# Antibody Fv substitutions against ribosomal protein bS18

The target was the bacterial small ribosomal subunit protein bS18.

Target (residues unprefixed): MKKQRTNRSRRHSTPESRRRVDINAEAIDFRNTDLLRKFTTESGRILPRRITGMPAKLHRKLTQEIKRARNLLLLK

Starting Fv (chains H: and L:, each numbered sequentially): VH: QVQLQQSGPELVRPGASVKMSCKASGYTFTSYLMHWVKQRPGQALEWIGMILIKKDKATLNQKFRGKATLNVDKSSNTAYMQLSSLTSEDSAVYYCARDSKAMNYWGQGTTLTVSS VL: DIQMTQSPASLSASVGETVTITCRASENIEQWLTWYQQKQGKSPQLLVYNSDKLAEGVPSRFSGSGSGTQFSLKINSLQPEDFGGYFCQHHWGVPLTFGGGTKLEVK

Backbone model:
Amino acid sequence: MKKQRTNRSRRHSTPESRRRVDINAEAIDFRNTDLLRKFTTESGRILPRRITGMPAKLHRKLTQEIKRARNLLLLK
Amino acid sequence: QVQLQQSGPELVRPGASVKMSCKASGYTFTSYLMHWVKQRPGQALEWIGMILIKKDKATLNQKFRGKATLNVDKSSNTAYMQLSSLTSEDSAVYYCARDSKAMNYWGQGTTLTVSS
Amino acid sequence: DIQMTQSPASLSASVGETVTITCRASENIEQWLTWYQQKQGKSPQLLVYNSDKLAEGVPSRFSGSGSGTQFSLKINSLQPEDFGGYFCQHHWGVPLTFGGGTKLEVK
């Protein structure tokens, strides 16, 4: 549920339609399977960029590292 | 400095098993993958498998299923490989190698000779 | 399995020459290609990872290039310590596989 209109003041940091993910690019690594798993659904699909809130370059790295982990059978 | 110290040479008879070790020092053992690689003269190197040490999860080359078993002892920073049902085709130098961006540190190798 | 075809198998060259060694993958492996050097009786040493990234401490006379299925290792101005064996290897998927190697010998 979207909060009431008094929430206008939260505009200073308000991504109501989008979440921000503040994550170190170095942590996005095919060996860090616990972290990579957090960016997949139960069905194994990679979360879209609008859900992760990542910059495009970081999301591409995420996708590549997940693909690599799966190719190496480290991640389901 | 990173160091991988492998166990000494082995001379064994066909049908036996052998267990070789790879002791790591100079880095956080559980933060990296450990690979095992076979080298025979005149042939390409063969990847045996790897172990994700943090999860104690091994992945083997299908060619080595039933032949090789990979384990680790986190308390001693040591990776192990056991080879079973040895034949002359198993005579080779065996390396352990730490993976970060690639296999960037290799042990000195363990020579295995299988002869009757 | 992905086959790595390395050429030439043997190469003779003089100190100061520039040589190129090539590696072909049987499938698209993007940029997940690594080069190693191995001297006689020694373990391999990493030279290049991810096709064109020089490993720590490797001289700049070494360079890698390529993507997809075709890759090269170039050694500019050969030094005496550069003679020995060279191998490519992919990190694309399981199993990891190696090229057959190139023996670089002094002419």
């Amino acid at each position: 549920m979207k909060k009431q209109r008094t929430n206008r003041s939260r505009r200073h940091s308000t991504p109501e339609s989008r979440r921000r993910v503040d994550i170190n690019a170095e942590a996005i690594d095919f060996r860090n399977t616990d972290l990579l798993r957090k960016f997949t659904t139960e069905s194994g699909r990679i979360l879209p960029r609008r859900i992760t809130g990542m910059p495009a370059k970081l999301h591409r790295k995420l996708t590549q590292e997940i693909k690599r982990a799966r190719n190496l059978l480290l991640l389901k | 400095q990173v160091q991988l110290q492998q166990s000494g040479p082995e001379l064994v008879r066909p049908g036996a098993s052998v267990k070789m070790s790879c002791k790591a020092s100079g880095y956080t053992f559980t933060s990296y993958l450990m690979h095992w690689v076979k080298q025979r003269p005149g042939q390409a190197l063969e990847w045996i498998g790897m172990i994700l040490i943090k999860k104690d999860k091994a992945t083997l080359n299908q060619k080595f299923r039933g032949k090789a078993t990979l384990n680790v002892d986190k308390s001693s920073n040591t990776a192990y490989m056991q080879l079973s049902s040895l034949t002359s085709e198993d005579s080779a130098v065996y390396y352990c190698a730490r993976d970060s961006k690639a296999m960037n540190y290799w042990g000195q190798g363990t020579t295995l000779t299988v002869s009757s | 399995d992905i086959q790595m075809t390395q050429s030439p198998a043997s190469l003779s060259a003089s100190v100061g020459e520039t040589v190129t060694i090539t590696c072909r993958a049987s499938e698209n492996i993007e940029q997940w290609l690594t080069w190693y050097q191995q001297k006689q009786g020694k373990s391999p040493q990493l030279l290049v990872y991810n096709s064109d990234k020089l490993a720590e401490g490797v001289p700049s006379r070494f360079s890698g290039s390529g993507s997809g299925t075709q890759f090269s290792l170039k050694i500019n101005s050969l030094q005496p310590e550069d003679f020995g064996g060279y191998f490519c290897q992919h990190h694309w998927g399981v199993p990891l596989t190696f090229g057959g190697g190139t023996k670089l010998e002094v002419k």

All structures and binding outcomes here were predicted by a model rather than measured.

## Design 1: H:S100G + L:V94I

H:S100 hydrogen-bonded to R31 through its backbone, and L:V94 rested against L72 and L73. Bottom line: predicted binding was about the same, and the starting Fv remained the running best. Glycine kept the bond, which needs no side chain, while isoleucine contacted L72 but no longer L73.

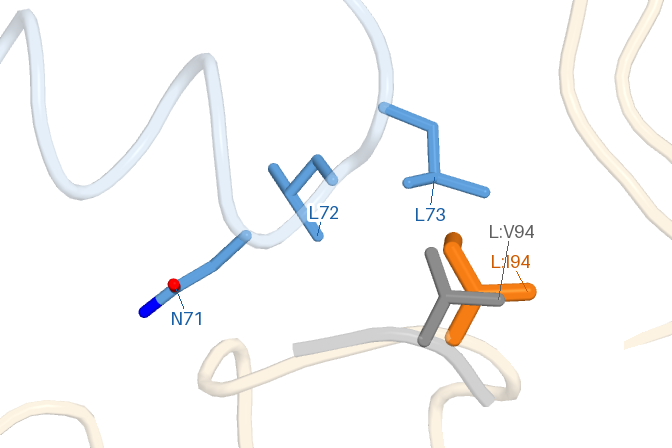
L:V94I, with the old side chain gray, the new one orange, and target residues N71, L72 and L73 blue. These views use one predicted model apiece and draw its polar contacts as dashes; the discussion ignores those that don't recur across predictions.

## Design 2: H:D99S

H:D99, in CDR-H3, also bonded to R31 through its backbone. Versus the running best, this variant was predicted to be the stronger binder, and it was kept. Serine only grazed R31, and L:H91 lost its hydrogen bond to R68, so the contacts did not explain the gain.

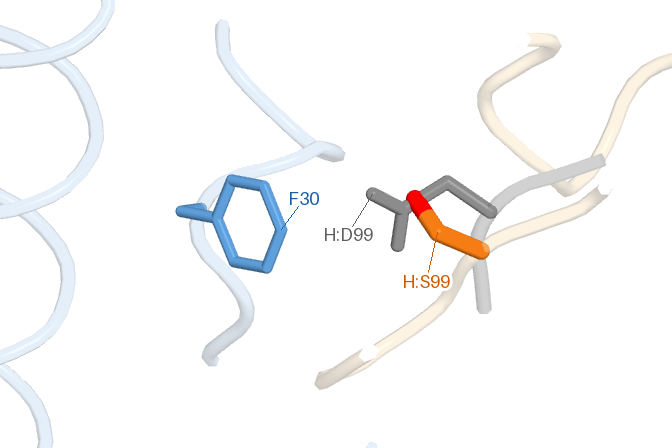
H:D99S, shown with target residue F30.

## Design 3: L:W32Y + L:H91M

L:W32 lay against K67, R68 and N71, while L:H91 brushed R68 and L72. The thing to know about this pair is that it strengthened the modelled interaction, so both substitutions carried forward. Tyrosine kept the R68 contact, the methionine backbone bonded to R68, and L:W92 gained contact with N71. The pair may have fitted this target helix better, though neither substitution was tested alone.

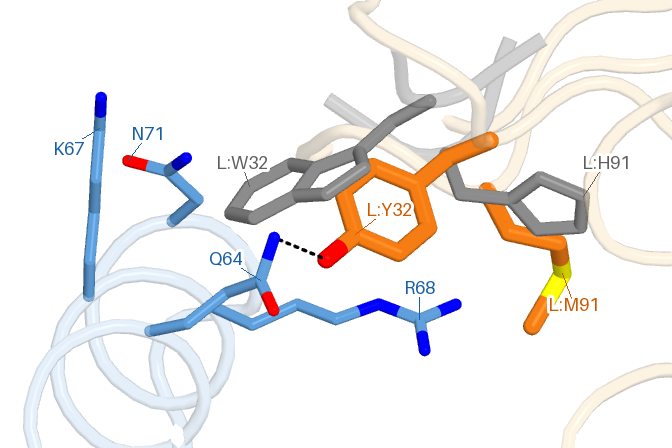
L:W32Y + L:H91M, with target residues Q64, K67, R68 and N71.

## Design 4: H:L33P + L:Y32N + L:N50D + L:G93I

H:L33 contacted F30 and R31, and L:Y32 contacted R68. L:N50 just reached R68, as L:G93 did N71 and L72. The computed verdict was strongly destabilizing for binding, and the set was dropped. The Fv could not be placed reliably, leaving no contacts to interpret. Losing two packing side chains, or straining CDR-H1 with proline, could have been responsible.

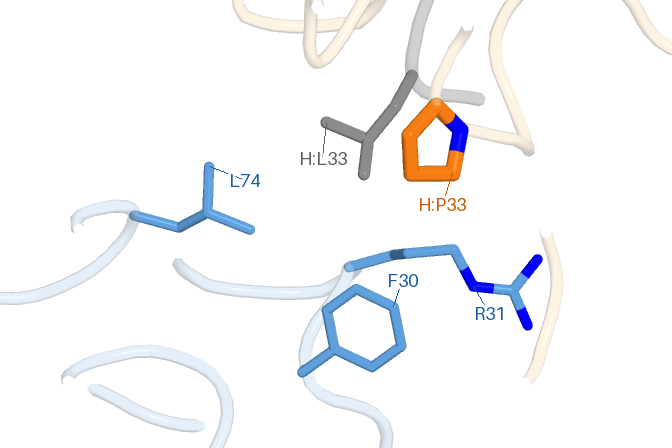
H:L33P, with target residues F30, R31 and L74.

## Design 5: L:V94L

L:V94, in CDR-L3, touched L72 and L73 and shared a backbone-to-backbone hydrogen bond with N71. Predicted affinity worsened, so valine stayed. Leucine still reached both target leucines, but the N71 bond disappeared, along with the contact between H:T59 and L73. Since isoleucine had been tolerated earlier, this position may prefer a beta-branched side chain.

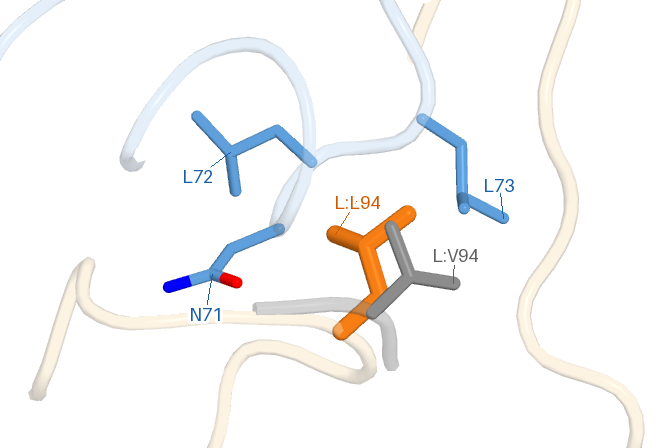
L:V94L, with target residues N71, L72 and L73.

## Design 6: H:L33Y + H:K55N

H:L33 sat against F30 and R31, and H:K55 formed a salt bridge with D34. Bottom line: modelled binding was essentially unaffected, and neither was kept. Tyrosine contacted R31 and L74, while asparagine made no lasting contact. L:E30 gained a hydrogen bond to Q64, perhaps offsetting the lost salt bridge and reduced CDR-H2 packing.

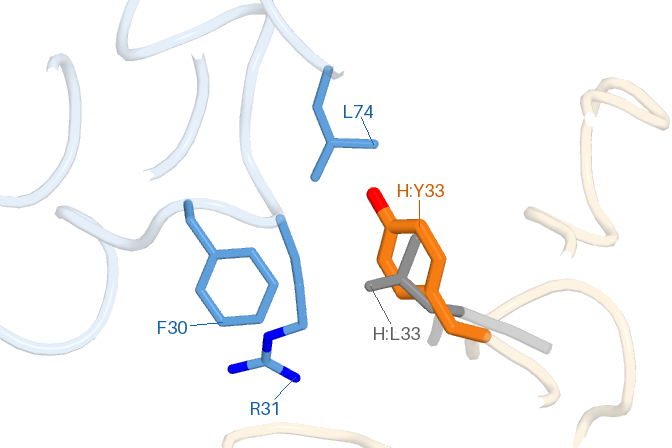
H:L33Y, with target residues F30, R31 and L74.

## Design 7: L:Q31N + L:W92H

L:Q31 skimmed Q64, and L:W92 leaned on K67 and N71. The variant was predicted to bind more strongly than the running best and replaced it. Asparagine had no steady partner and histidine only grazed N71 and L72, but L:M91 now nestled against F30 and L72. Removing the bulky tryptophan may have let its neighbor settle onto that hydrophobic patch.

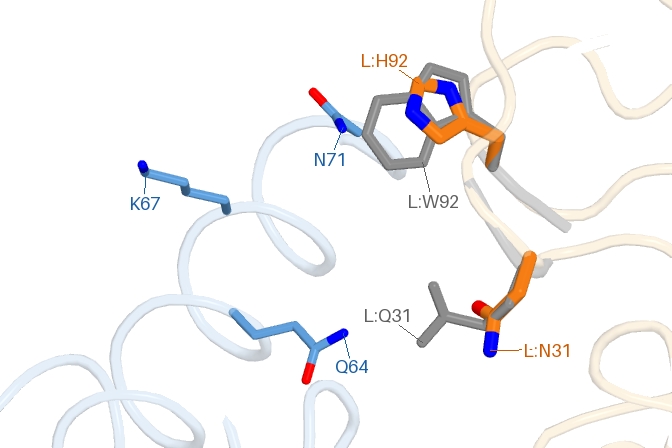
L:Q31N + L:W92H, with target residues Q64, K67 and N71.

## Design 8: H:S100R + L:I29V + L:Y32W + L:G93K

H:S100 lightly touched F30 and R31, and L:I29 had no regular contact. L:Y32 bonded to Q64 and lay against R68, while L:G93 brushed N71 and L72. Together the substitutions weakened the predicted interaction and were discarded. Arginine put positive charge against R31, tryptophan touched Q64 and R68 without the hydrogen bond, lysine met N71, and valine stayed off the target. Charge repulsion was one plausible cause, as was L:M91 losing F30 and L72.

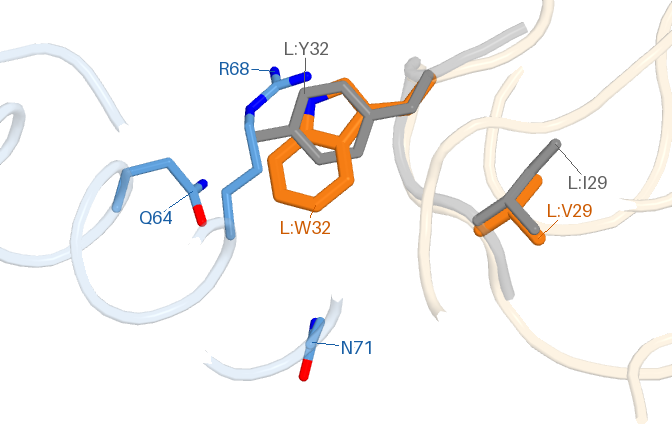
L:I29V + L:Y32W, with target residues Q64, R68 and N71.

## Design 9: H:L33F + H:L52Q + H:S99D + L:G93E

H:L33 contacted R31 and L74, and H:L52 contacted L74. H:S99 just reached R31, and L:G93 skimmed N71 and L72. The computed verdict was stabilizing for binding, and all four entered the running best.

Phenylalanine retained both contacts, glutamine hydrogen-bonded to T33, and glutamate rested against N71. The restored aspartate now formed a salt bridge with R31, which also gained bonds from the H:S100 and H:K101 backbones. This grip on R31 probably helped outweigh losses elsewhere, including the H:K57 bond to L73, although no substitution was isolated. Given design 2, the value of aspartate seemed to depend on its surroundings.

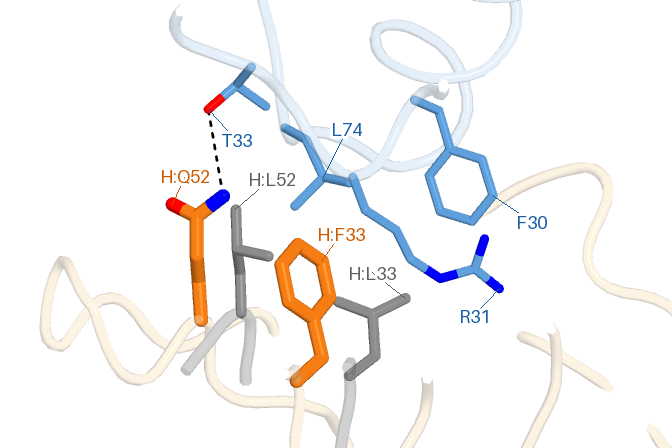
H:L33F + H:L52Q, with target residues F30, R31, T33 and L74.

## Design 10: H:S100P

H:S100 supplied a backbone bond to R31. Predicted affinity worsened sharply, and serine stayed. Proline preserved that bond, yet L:M91 lost contact with F30 and L72. Its rigid ring may have altered CDR-H3 enough to shift how the light chain sat.

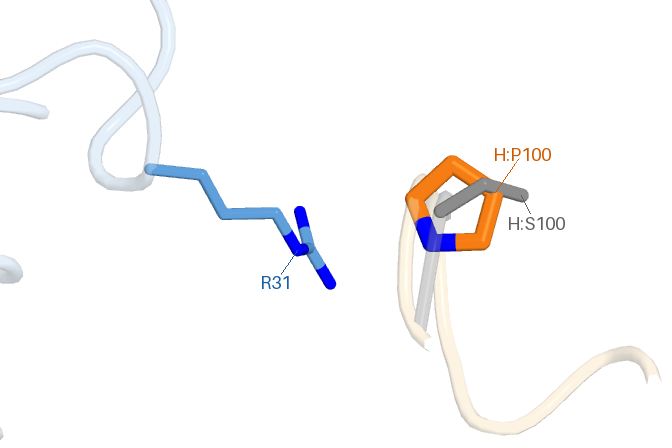
H:S100P, with target residue R31.

## Design 11: H:F33Y

H:F33 lay against R31 and L74. Bottom line: predicted binding hardly moved, so phenylalanine remained. Tyrosine kept both contacts and added a hydrogen bond to the R31 backbone, which may only have repaid the cost of taking its hydroxyl out of water.

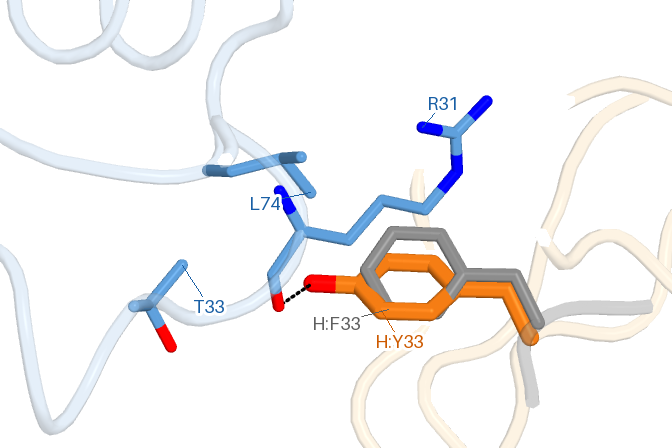
H:F33Y, with target residues R31, T33 and L74.

## Design 12: H:A102E + L:Y32L

H:A102 grazed R31, while L:Y32 bonded to Q64 and pressed against Q64 and R68. Versus the running best, this variant was the weaker predicted binder and was set aside. Glutamate found no salt bridge with R31, and leucine held only R68. Losing Q64 likely contributed, alongside the lost contacts of H:Q52 with T33 and L:M91 with L72.

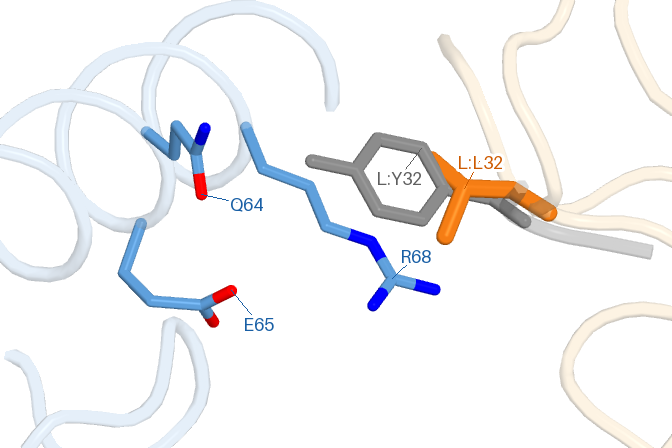
L:Y32L, with target residues Q64, E65 and R68.

## Design 13: H:K57R

H:K57, in CDR-H2, made glancing contact with L73 and L74. The substitution left the modelled interaction about as strong and was not retained. Arginine bonded to both residues' backbones and rested on L74, but it also approached R37, where repulsion may have cancelled the benefit.

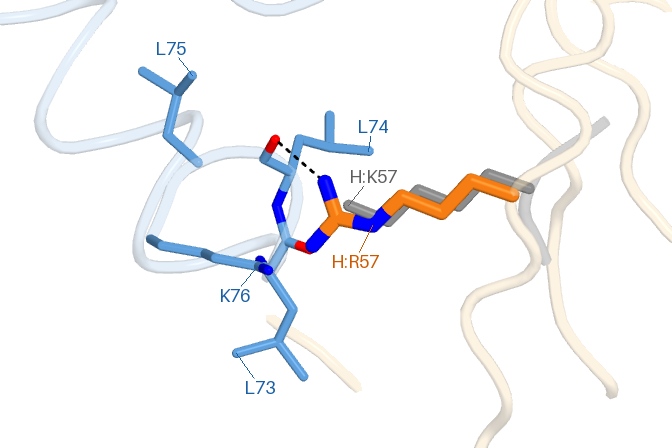
H:K57R, with target residues L73, L74, L75 and K76.

## Design 14: L:M91E + L:H92Y

L:M91 covered F30 and L72 and bonded to R68 through its backbone, while L:H92 brushed R68, N71 and L72. The computed verdict was destabilizing for binding, and the pair was dropped. Glutamate kept the backbone bond and formed salt bridges with R31 and R68, tyrosine touched only lightly, and H:Q52 lost T33. The salt bridges apparently could not make up for the missing hydrophobic packing.

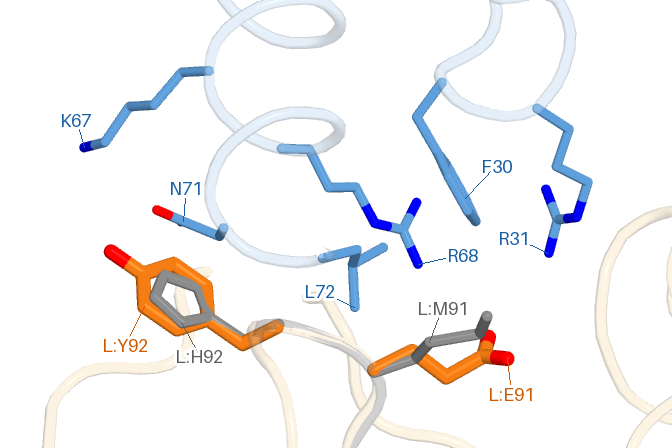
L:M91E + L:H92Y, with target residues F30, R31, K67, R68, N71 and L72.

## Design 15: H:D99S + L:Y32F

H:D99 held R31 in a salt bridge, and L:Y32 engaged Q64 and R68. Predicted affinity fell steeply, and neither substitution survived. Serine lost the target, the H:S100 and H:K101 bonds to R31 vanished, and phenylalanine, lacking the hydroxyl, kept only R68. H:D99S had helped in design 2, when there was no salt bridge to lose. Here it probably undid the network around R31, though losing Q64 may also have mattered.

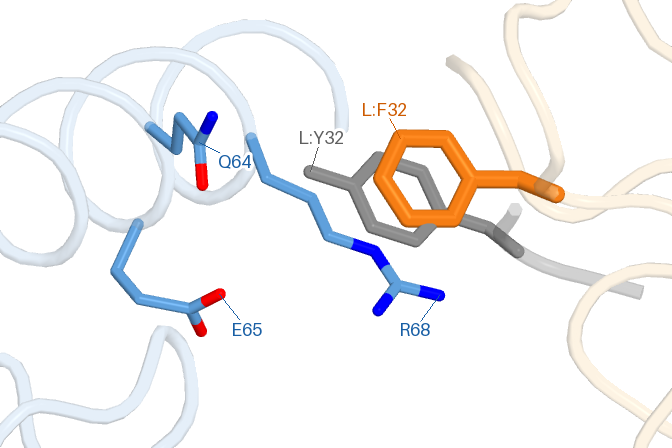
L:Y32F, with target residues Q64, E65 and R68.

## Design 16: L:E30D

L:E30, in CDR-L1, had no persistent target contact at this stage. Bottom line: predicted binding was much the same, and glutamate stayed. Aspartate made no steady contact either, so shortening the side chain presumably changed little.

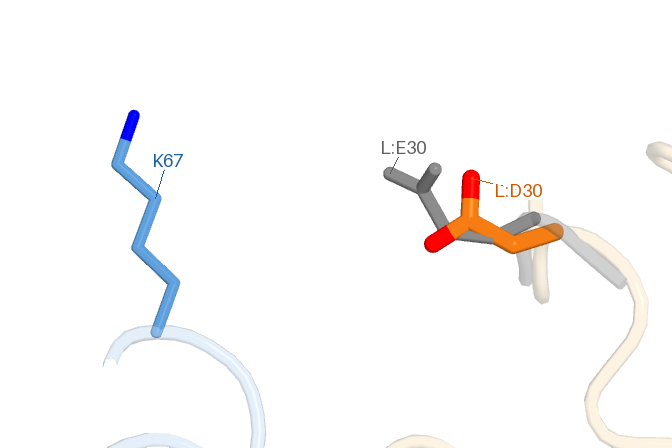
L:E30D, with target residue K67.

## The overall best design

Design 9 was the overall best, with far better predicted binding than the start and a moderately confident modelled interface. Its net substitutions were H:L33F + H:L52Q + L:Q31N + L:W32Y + L:H91M + L:W92H + L:G93E.

Final Fv: VH: QVQLQQSGPELVRPGASVKMSCKASGYTFTSYFMHWVKQRPGQALEWIGMIQIKKDKATLNQKFRGKATLNVDKSSNTAYMQLSSLTSEDSAVYYCARDSKAMNYWGQGTTLTVSS VL: DIQMTQSPASLSASVGETVTITCRASENIENYLTWYQQKQGKSPQLLVYNSDKLAEGVPSRFSGSGSGTQFSLKINSLQPEDFGGYFCQHMHEVPLTFGGGTKLEVK

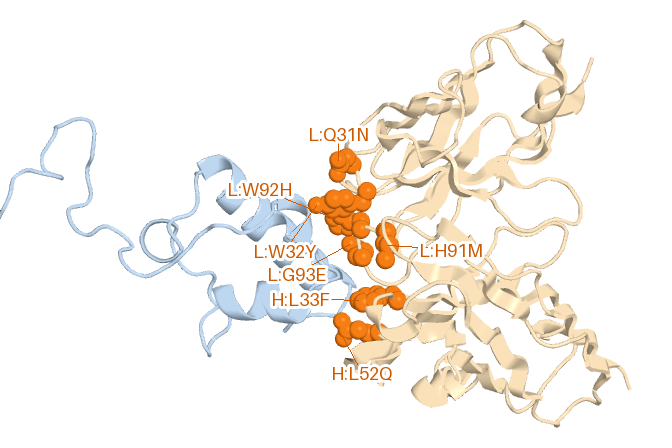
The final complex, with the target pale blue, the binder pale orange, and side chains that differ from the start as orange spheres.

## What this target wants from a binder

The predictions favored surrounding R31 with an aspartate at H:99, where it could form a salt bridge, and backbone bonds from H:100 and H:101. Phenylalanine and tyrosine served about equally at H:33, against R31 and L74. In CDR-H2, the best design paired H:Q52 with T33, and H:K54 and H:K55 with D34.

On the light chain, the predictions favored tyrosine at L:32 for Q64 and R68, hydrophobic methionine at L:91 for F30 and L72, histidine beside it at L:92, and valine at L:94 for N71 through L73. Several of these preferences rested on combined substitutions.

The clearest things to avoid were proline at H:100 and leucine at L:94. Combined substitutions also argued against arginine at H:100, glutamate at L:91 and replacing L:Y32. Extra hydrogen bonds or salt bridges did not reliably improve predicted binding, particularly when they displaced hydrophobic contact.